The target is a transporter from Alishewanella, or possibly one domain of it. Its binding site is largely helical, with hydrophobic patches bordered by acidic side chains, and extends onto neighbouring strands and loops.

Target sequence: MDAKAVCEQLQPVMTELRAQLPQDVDYMTKLTGVQAIFLSGNCLLNYTYVVSAKHFLQEMSAENQLSAEENLELLQTDDGINAVKSVFSDMAKNAAAAHFAVFTTIPKIKITYSHSFDNQKIPSQTTVVLDNTQLPEMD

Starting minibinder, 91 residues: KERRREIIYKMLKEFFSPVLVSEETMKLYVELALYKIKYLRNADEDEEEIEEIEEKIEEILERIKPYYSPSYKRRIKRLKEYLEELEEEED

The two are predicted to dock like this:
């Protein structure tokens, strides 16, 4: 099964998923976008997630005993920004491992997850969870 | 041929639908963020404290993995079933 065939057969699946969005995937995270685009010989898939800053900050406060405002300032520091980006990467890779096991050998497929907060003061992260764009195509 | 398309559609829908994550898993990710901040603040200063923080980060990551286990196991089993169905329809 090649990348063009995968992308074409995914279109009705993505249409069905998109009709159900936004969808809660955990108590603080919503899936808000799904996309499969065939571009320059590659099937490019993207999942877009939005995390509730309110819930995330509440859980931080429960753990470290700082106020939500203090934790929001913490997440805006360089270390906070980098830590959140690293955690979003971990979330993406852990969630994706079972999802895409069948596609680890299909050439010219690339899958990304994008995570952001519903608070624009905290940066987003895009994580590549599968990149087969360098695998050779079969003739 | 119609059967192959149905099998492929069901497989793609099952594998490309989002994975649901437990509340406990998300709490662990928040705790992980806090320890990663701690790690970055101490990266060049206290080697013994850094090692302790690294161990905690690894512990949290290992605790997160089992919360994905039921979904992983079911999906792997389902993948094998779909691949067997597709091989049977190739005849």
């Amino acid at each position: 099964m090649d990348a063009k065939a995968v992308c074409e057969q995914l279109q009705p699946v993505m249409t069905e998923l998109r009709a159900q969005l936004p969808q809660d995937v955990d108590y603080m995270t919503k899936l808000t976008g799904v996309q499969a685009i065939f571009l320059s010989g590659n099937c490019l898939l993207n999942y877009t997630y939005v995390v509730s800053a309110k819930h995330f900050l509440q859980e931080m406060s429960a753990e470290n005993q700082l106020s939500a405002e203090e934790n929001l300032e913490l997440l805006q520091t360089d270390d906070g920004i980098n830590a959140v980006k690293s955690v979003f990467s971990d979330m993406a890779k852990n969630a994706a491992a079972a999802h895409f096991a069948v596609f680890t050998t299909i050439p010219k497929i690339k899958i990304t997850y994008s995570h952001s907060f519903d608070n624009q003061k905290i940066p987003s992260q895009t994580t590549v969870v599968l990149d087969n764009t360098q695998l050779p195509e079969m003739d | 041929k119609e059967r192959r398309r149905e099998i492929i559609y069901k497989m793609l829908k099952e594998f490309f639908s989002p994975v649901l994550v437990s509340e406990e898993t998300m709490k662990l990710y928040v705790e992980l963020a806090l320890y990663k901040i701690k790690y970055l603040r101490n990266a060049d200063e206290d080697e013994e404290e850094i090692e302790e923080i690294e161990e905690k980060i690894e512990e949290i990551l290992e605790r997160i993995k089992p919360y994905y286990s039921p979904s992983y196991k079911r999906r792997i089993k389902r993948l094998k079933e779909y691949l067997e169905e597709l091989e049977e329809e190739e005849d």

All structures and effects described here come from a structure prediction model rather than from measurement, and real binding may differ. Each variant carries swaps in the binder and is compared with the parent, the best design up to that point.

The first variant has leucine in place of Lys13 and isoleucine in place of Leu34, and is predicted to bind more strongly than the starting design. In helix 1, position 13 gives up a salt bridge to target Glu16 but still packs against target Val13 and Glu16, and now reaches Leu17. In helix 2, Ile34 keeps the same target partners, Met60, Glu63 and Asn64. Added hydrophobic packing may outweigh the lost charge pair, though neither swap is tested alone. Both are carried forward.

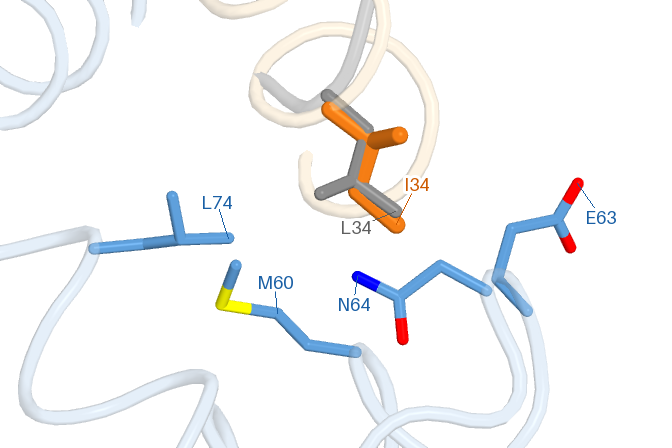
Isoleucine (orange) in place of binder Leu34 (gray), with target Met60, Glu63, Asn64 and Leu74 in blue. The close-ups each come from a single predicted structure, whose polar contacts are dashed; the text goes by what most predictions agree on, which may be fewer bonds.

For leucine in place of Phe16 with lysine in place of Glu23, the predicted effect on binding is favorable. In helix 1, Leu16 trades target Leu10 and Leu45 for Val13 and Met14, keeps Phe103, and adds a backbone hydrogen bond to target His99 alongside that to Tyr47. In helix 2, Lys23 still rests on target Tyr27 but removes a negative charge near target Glu59. Better seating, reduced repulsion or both could be responsible. This variant becomes the parent.

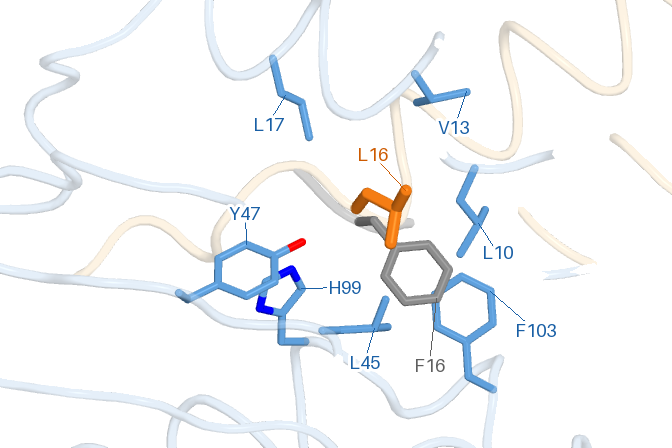
Leucine in place of binder Phe16, among target Leu10, Val13, Leu45, Tyr47, His99 and Phe103.

Swapped into the parent, isoleucine in place of Tyr9 and tyrosine in place of Phe15 are expected to impair binding. Both lie in helix 1. Ile9 loses the tyrosine's contacts with target Pro12, Val13 and Glu16, while Tyr15 keeps target Val102 but loses Phe103. The added hydroxyl at position 15 may suit that nonpolar patch poorly. The parent is retained.

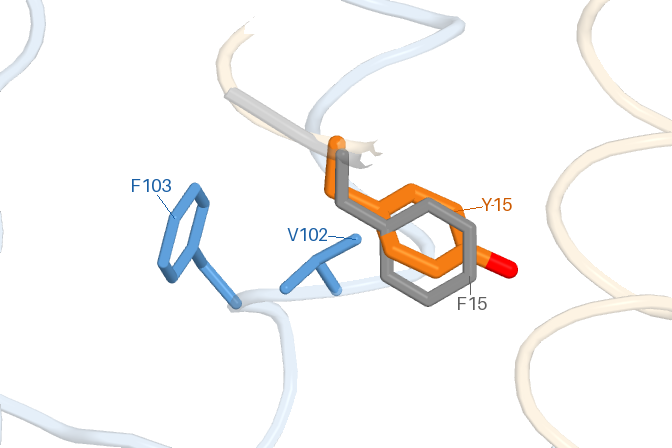
Tyrosine in place of binder Phe15, beside target Val102 and Phe103.

The sequence containing glutamate in place of Leu13 and leucine in place of Pro18 is modelled to bind far more loosely. The binder shifts: Glu13 leaves target Val13 and Glu16, and loop position 18 moves from target Gln23, Val25 and Leu31 to Ala98 and His99. Repulsion from target Glu16 and loss of proline's backbone constraint are both plausible causes. Neither swap is kept.

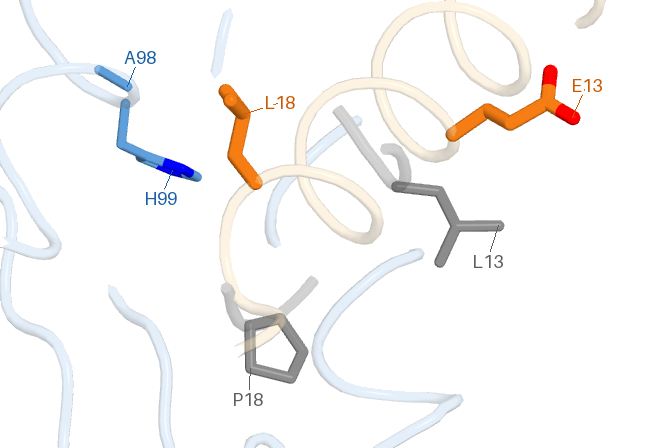
Leucine in place of binder Pro18 and glutamate in place of Leu13, with target Ala98 and His99 and the old binder overlaid on the new pose.

A variant with tryptophan in place of Ser71 and phenylalanine in place of Leu79, both in helix 3, is predicted to bind about as strongly as the parent. Position 71 still only grazes target Ala98, and position 79 still meets target Val102. The larger rings find no new partners, and the parent stands.

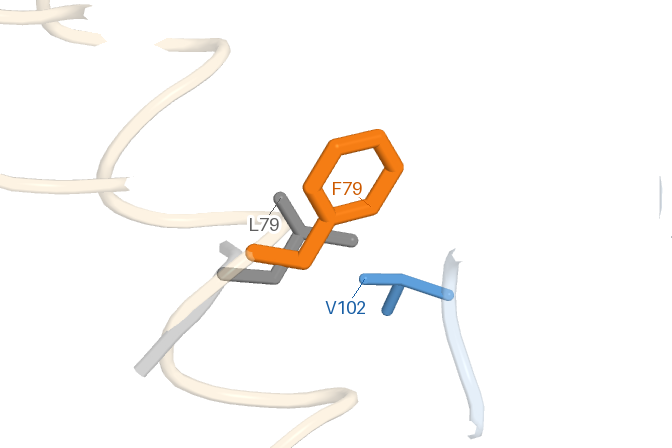
Phenylalanine in place of binder Leu79, beside target Val102.

For leucine in place of Lys23 with glutamine in place of Leu61, the computed effect is roughly neutral. Leu23 preserves the packing against target Tyr27, suggesting that a positive charge is dispensable here. In helix 3, Gln61 replaces packing against target Asp90 with a hydrogen bond to it. The swaps are not adopted.

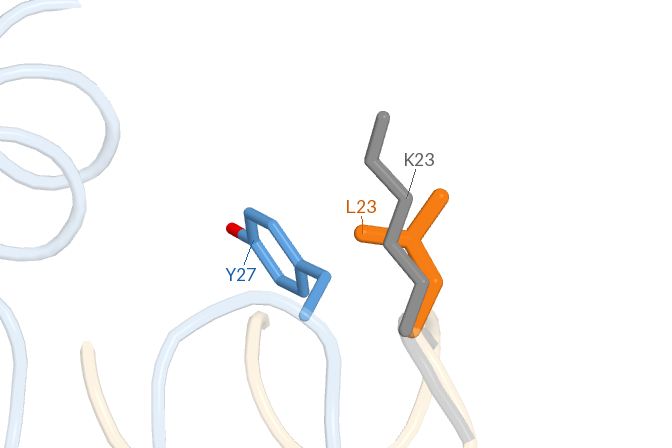
Leucine in place of binder Lys23, beside target Tyr27.

Introduced into helix 3, tryptophan in place of Tyr68 and methionine in place of Ile76 are predicted to weaken binding. Trp68 keeps target Asn94, Ala95 and Met138 but loses Ala98, while position 76 stays on target Ala101. Binder Tyr29 and Lys36 also lose contacts with target Asp90, so the bulkier ring may unsettle helix 2. The parent is unchanged.

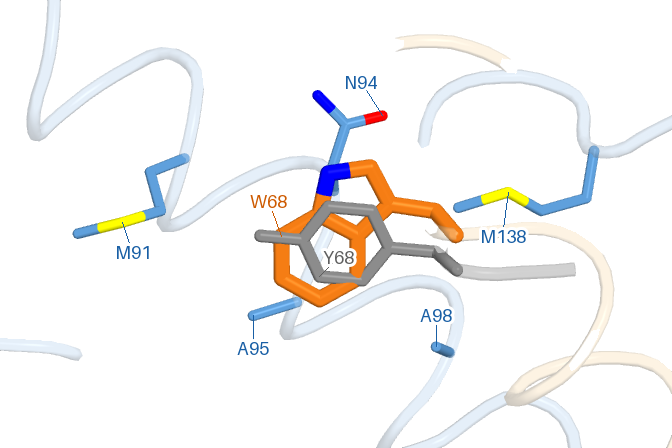
Tryptophan in place of binder Tyr68, with target Met91, Asn94, Ala95, Ala98 and Met138.

The sequence containing threonine in place of Leu12 and phenylalanine in place of Leu13 is expected to bind much more loosely. The shorter, more polar Thr12 keeps target Val13 but no longer reaches Leu10. Phe13 leaves target Val13 and only brushes Glu16 and Gln20. Helix 1 appears to lose its close aliphatic fit, and the variant is set aside.

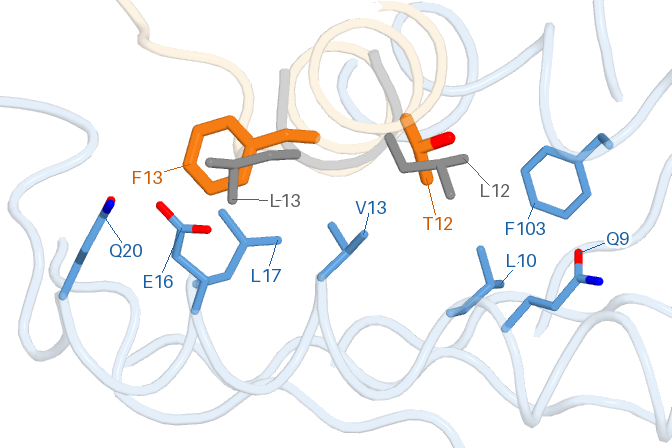
Threonine in place of binder Leu12 and phenylalanine in place of Leu13, facing target Leu10, Val13, Glu16 and Gln20.

With tryptophan in place of Leu13 and valine in place of Leu79, the variant is predicted to bind less strongly than the parent. Trp13 adds target Leu17 and Gln20, and Val79 retains target Val102. However, binder Tyr9, Leu16 and Pro18 lose packing against target Glu16, Phe103 and Gln23, respectively. The large ring may gain contacts at its neighbours' expense. Both swaps are dropped.

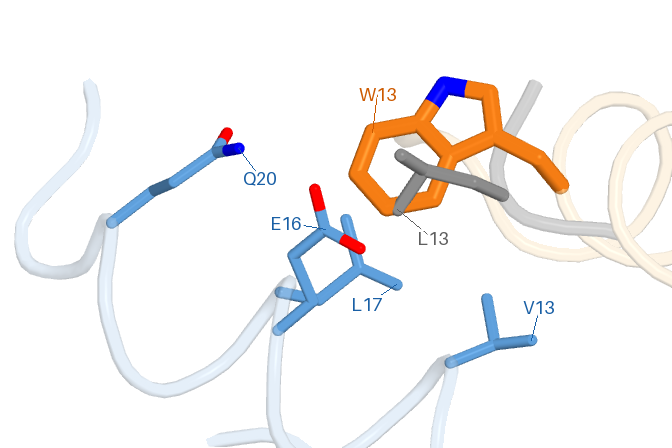
Tryptophan in place of binder Leu13, with target Val13, Glu16, Leu17 and Gln20.

For arginine in place of Glu31 with leucine in place of Tyr72, the modelled effect is strongly unfavorable. In helix 2, Arg31 turns a like-charge pairing with target Glu63 into a salt bridge. In helix 3, however, Leu72 loses the ring's contacts with target Ala98, Ala101 and Met138, and binder Leu16 and Ser17 lose their backbone hydrogen bonds to target His99. These losses probably outweigh the improved charge pairing. The parent stays.

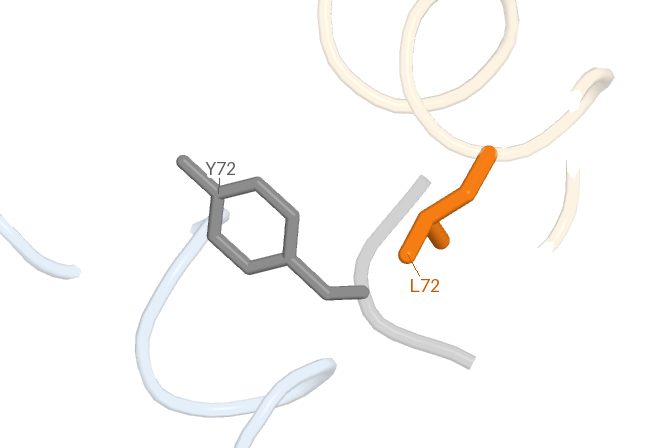
Leucine in place of binder Tyr72, with the old binder overlaid on the new pose and no target residue near enough to draw.

Swapped into the parent, valine in place of Tyr9 and isoleucine in place of Val19 leave predicted binding about the same. Loop residue Ile19 covers target Ala98 and His99 as valine does. Val9 loses target Pro12 and Val13 and the hydrogen bond to Glu16, suggesting that these are dispensable unless Ile19 compensates. Neither swap is carried forward.

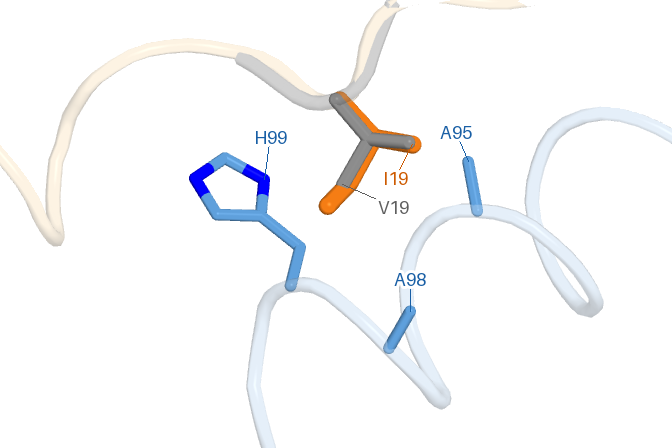
Isoleucine in place of binder Val19, near target Ala95, Ala98 and His99.

The sequence containing leucine in place of Met26 and glutamine in place of Tyr29, both in helix 2, is computed to bind far more loosely. Leu26 keeps target Asp26, Tyr27 and Met28 but loses Met91. Gln29 retains target Val87 and Met91 but loses packing against Asp90 and the hydrogen bond to Asn94. Both replacements may lack the reach of the originals, and the parent is kept.

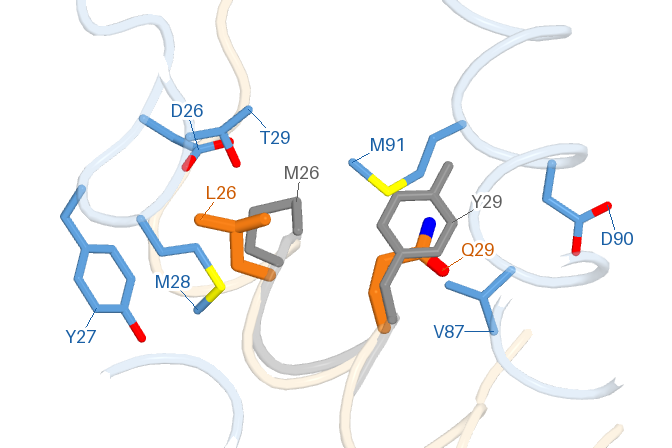
Leucine in place of binder Met26 and glutamine in place of Tyr29, with target Asp26, Tyr27, Met28, Val87, Asp90 and Met91.

A variant with valine in place of Tyr29 and lysine in place of Glu31 is predicted to bind much less strongly than the parent. Val29 keeps only target Met91, and Lys31 touches target Glu63 without forming a salt bridge. Loss of the tyrosine's ring and hydroxyl is a likely contributor, although the paired swaps prevent a firm assignment. The variant is discarded.

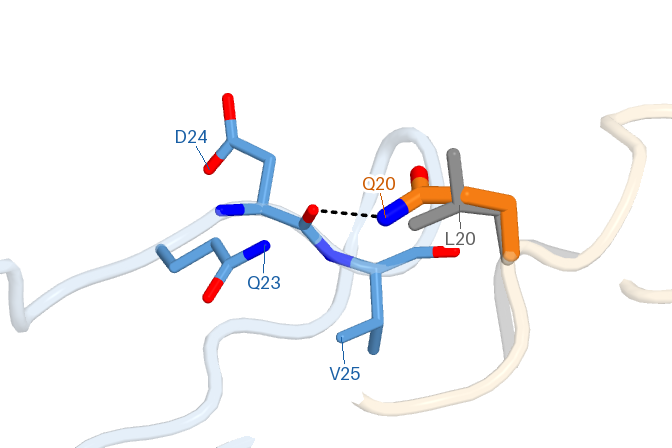
Glutamine in place of binder Leu20, beside target Gln23, Asp24 and Val25.



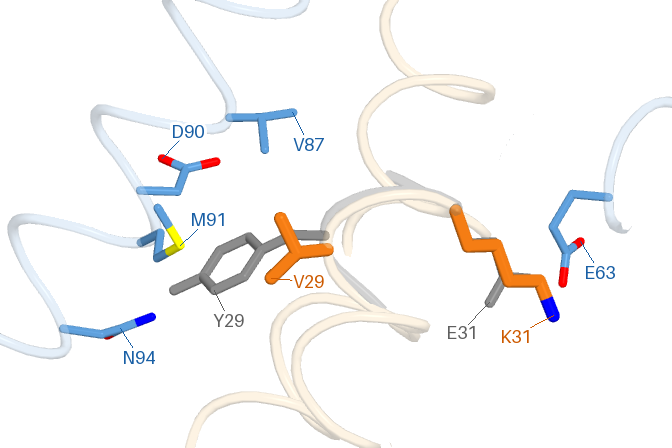
Valine in place of binder Tyr29 and lysine in place of Glu31, with target Glu63, Val87, Asp90, Met91 and Asn94.

Immediately before that variant in the series comes alanine in place of Leu13 with glutamine in place of Leu20, for which the predicted effect is about neutral. Ala13 only skims target Val13, and binder Tyr9 loses target Pro12 and Glu16. Loop residue Gln20 keeps target Val25 and adds a hydrogen bond to the backbone of target Asp24, which may offset those losses. The parent is unchanged.

Introduced together, alanine in place of Tyr29 and phenylalanine in place of Tyr68 are expected to impair binding. Ala29 retains only target Met91. Phe68 keeps target Asn94 and gains Met91, but loses Ala95, Ala98 and Met138. Thinner coverage of this target helix may explain the decline, and neither swap is kept.

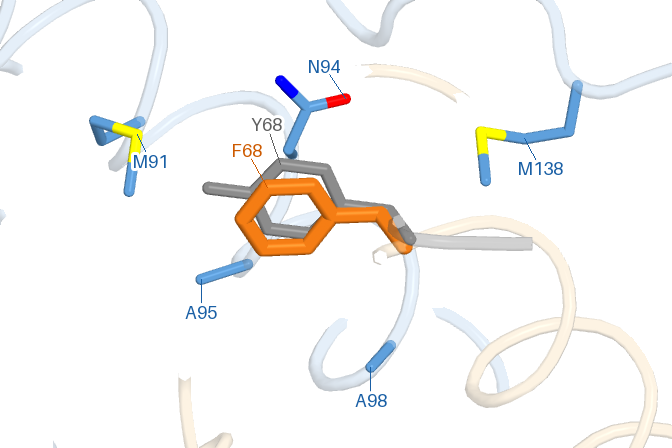
Phenylalanine in place of binder Tyr68, with target Met91, Asn94, Ala95, Ala98 and Met138.

The sequence containing alanine in place of Lys23 and valine in place of Lys27 is predicted to bind far more loosely. In the parent, these helix 2 lysines lie against target Tyr27 and Glu59, respectively. The variant cannot be placed reliably on the target, so no new contacts explain the result. Removing positive charge near an acidic residue, or valine's low helix propensity, could contribute. The parent stands.

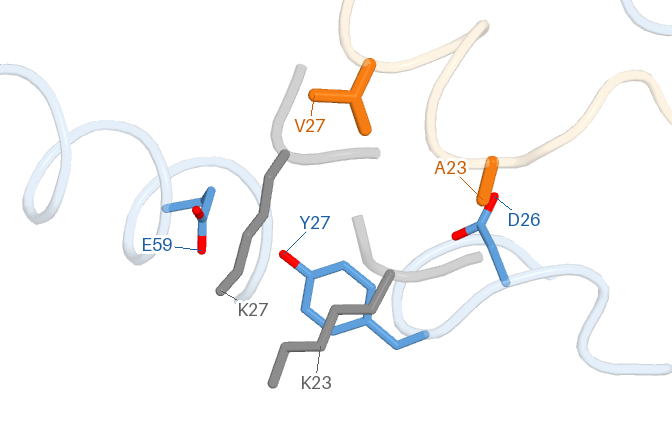
Valine in place of binder Lys27 and alanine in place of Lys23, overlaid on the parent's pose beside target Asp26, Tyr27 and Glu59.

With phenylalanine in place of Leu16 and valine in place of Lys23, the variant is modelled to bind less strongly than the parent. Phe16 returns to target Leu10 and Leu45 and touches Val102, giving up Val13, Met14, Phe103 and the backbone hydrogen bond to His99. Val23 still meets target Tyr27. This fits a preference for leucine at position 16, although position 23 again changes with it. The swaps are not retained.

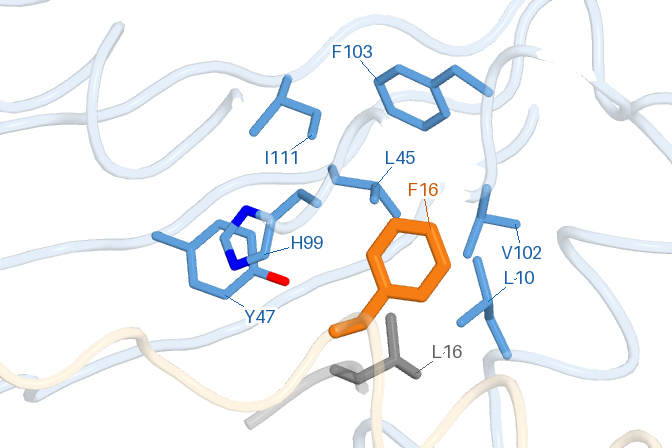
Phenylalanine in place of binder Leu16, among target Leu10, Leu45, Tyr47, His99, Val102 and Phe103.

For leucine in place of Tyr9 with serine in place of Lys36, the predicted effect is strongly unfavorable. Leu9 keeps only target Val13. In helix 2, Ser36 keeps target Ala83 but loses Val87, the hydrogen bond to Ser86 and the salt bridge to Asp90. Because another variant tolerates losing Tyr9, the shortened side chain at position 36 is the likelier cause. The parent remains.

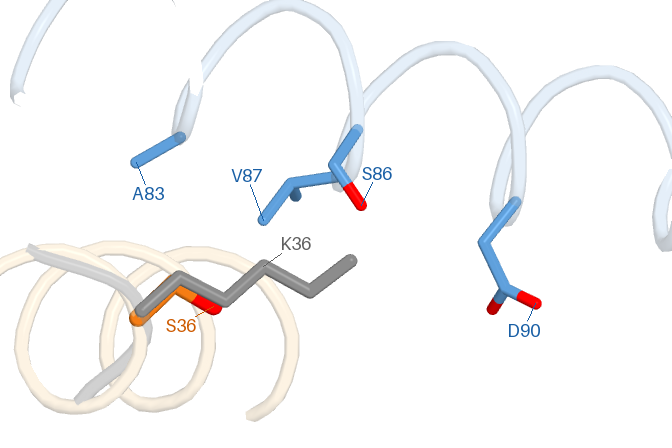
Serine in place of binder Lys36, with target Ala83, Ser86, Val87 and Asp90.

The best design overall is the second variant, which carries Leu13, Leu16, Lys23 and Ile34. It is predicted to bind far better than the starting design, with a confidently modelled interface.

Final sequence: KERRREIIYKMLLEFLSPVLVSKETMKLYVELAIYKIKYLRNADEDEEEIEEIEEKIEEILERIKPYYSPSYKRRIKRLKEYLEELEEEED

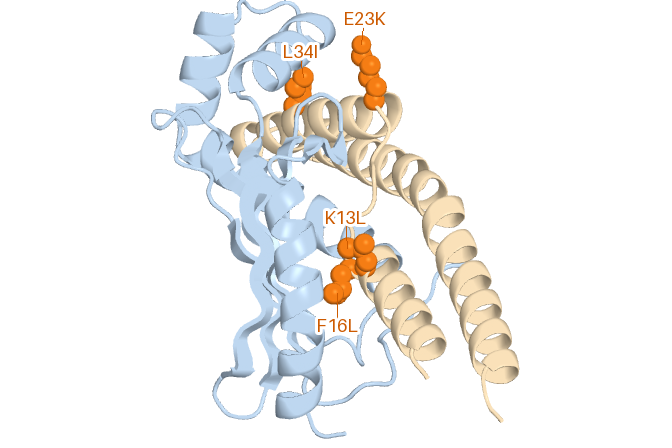
The final complex, with the target in pale blue, the binder in pale orange and side chains that differ from the start as orange spheres.

The predictions favor a binder that engages this target with three helices and a loop, although preferences at single positions are inferred from paired swaps. Helix 1 is best served by leucines at positions 12, 13 and 16, against the target surface around Leu10, Val13 and Met14, and by phenylalanine at 15 against target Val102 and Phe103. In the loop, binder Pro18 lies on the target's strands, while Ser17 and Val21 make backbone hydrogen bonds to target His99 and Val25, respectively.

In helix 2, the predictions favor side chains with reach: methionine at 26 extending to target Met91, tyrosine at 29 spanning target Val87 to Asn94, and lysine at 36 pairing with target Asp90. Near target Glu59, they favor keeping binder Lys27, with lysine or leucine at 23. Helix 3 contributes tyrosines at 68 and 72 around target Ala98 and Met138. The changes to avoid are acidic or aromatic residues at position 13, loss of Pro18, smaller side chains at 29, 36 or 72, and any new contact gained by giving up the packing around it.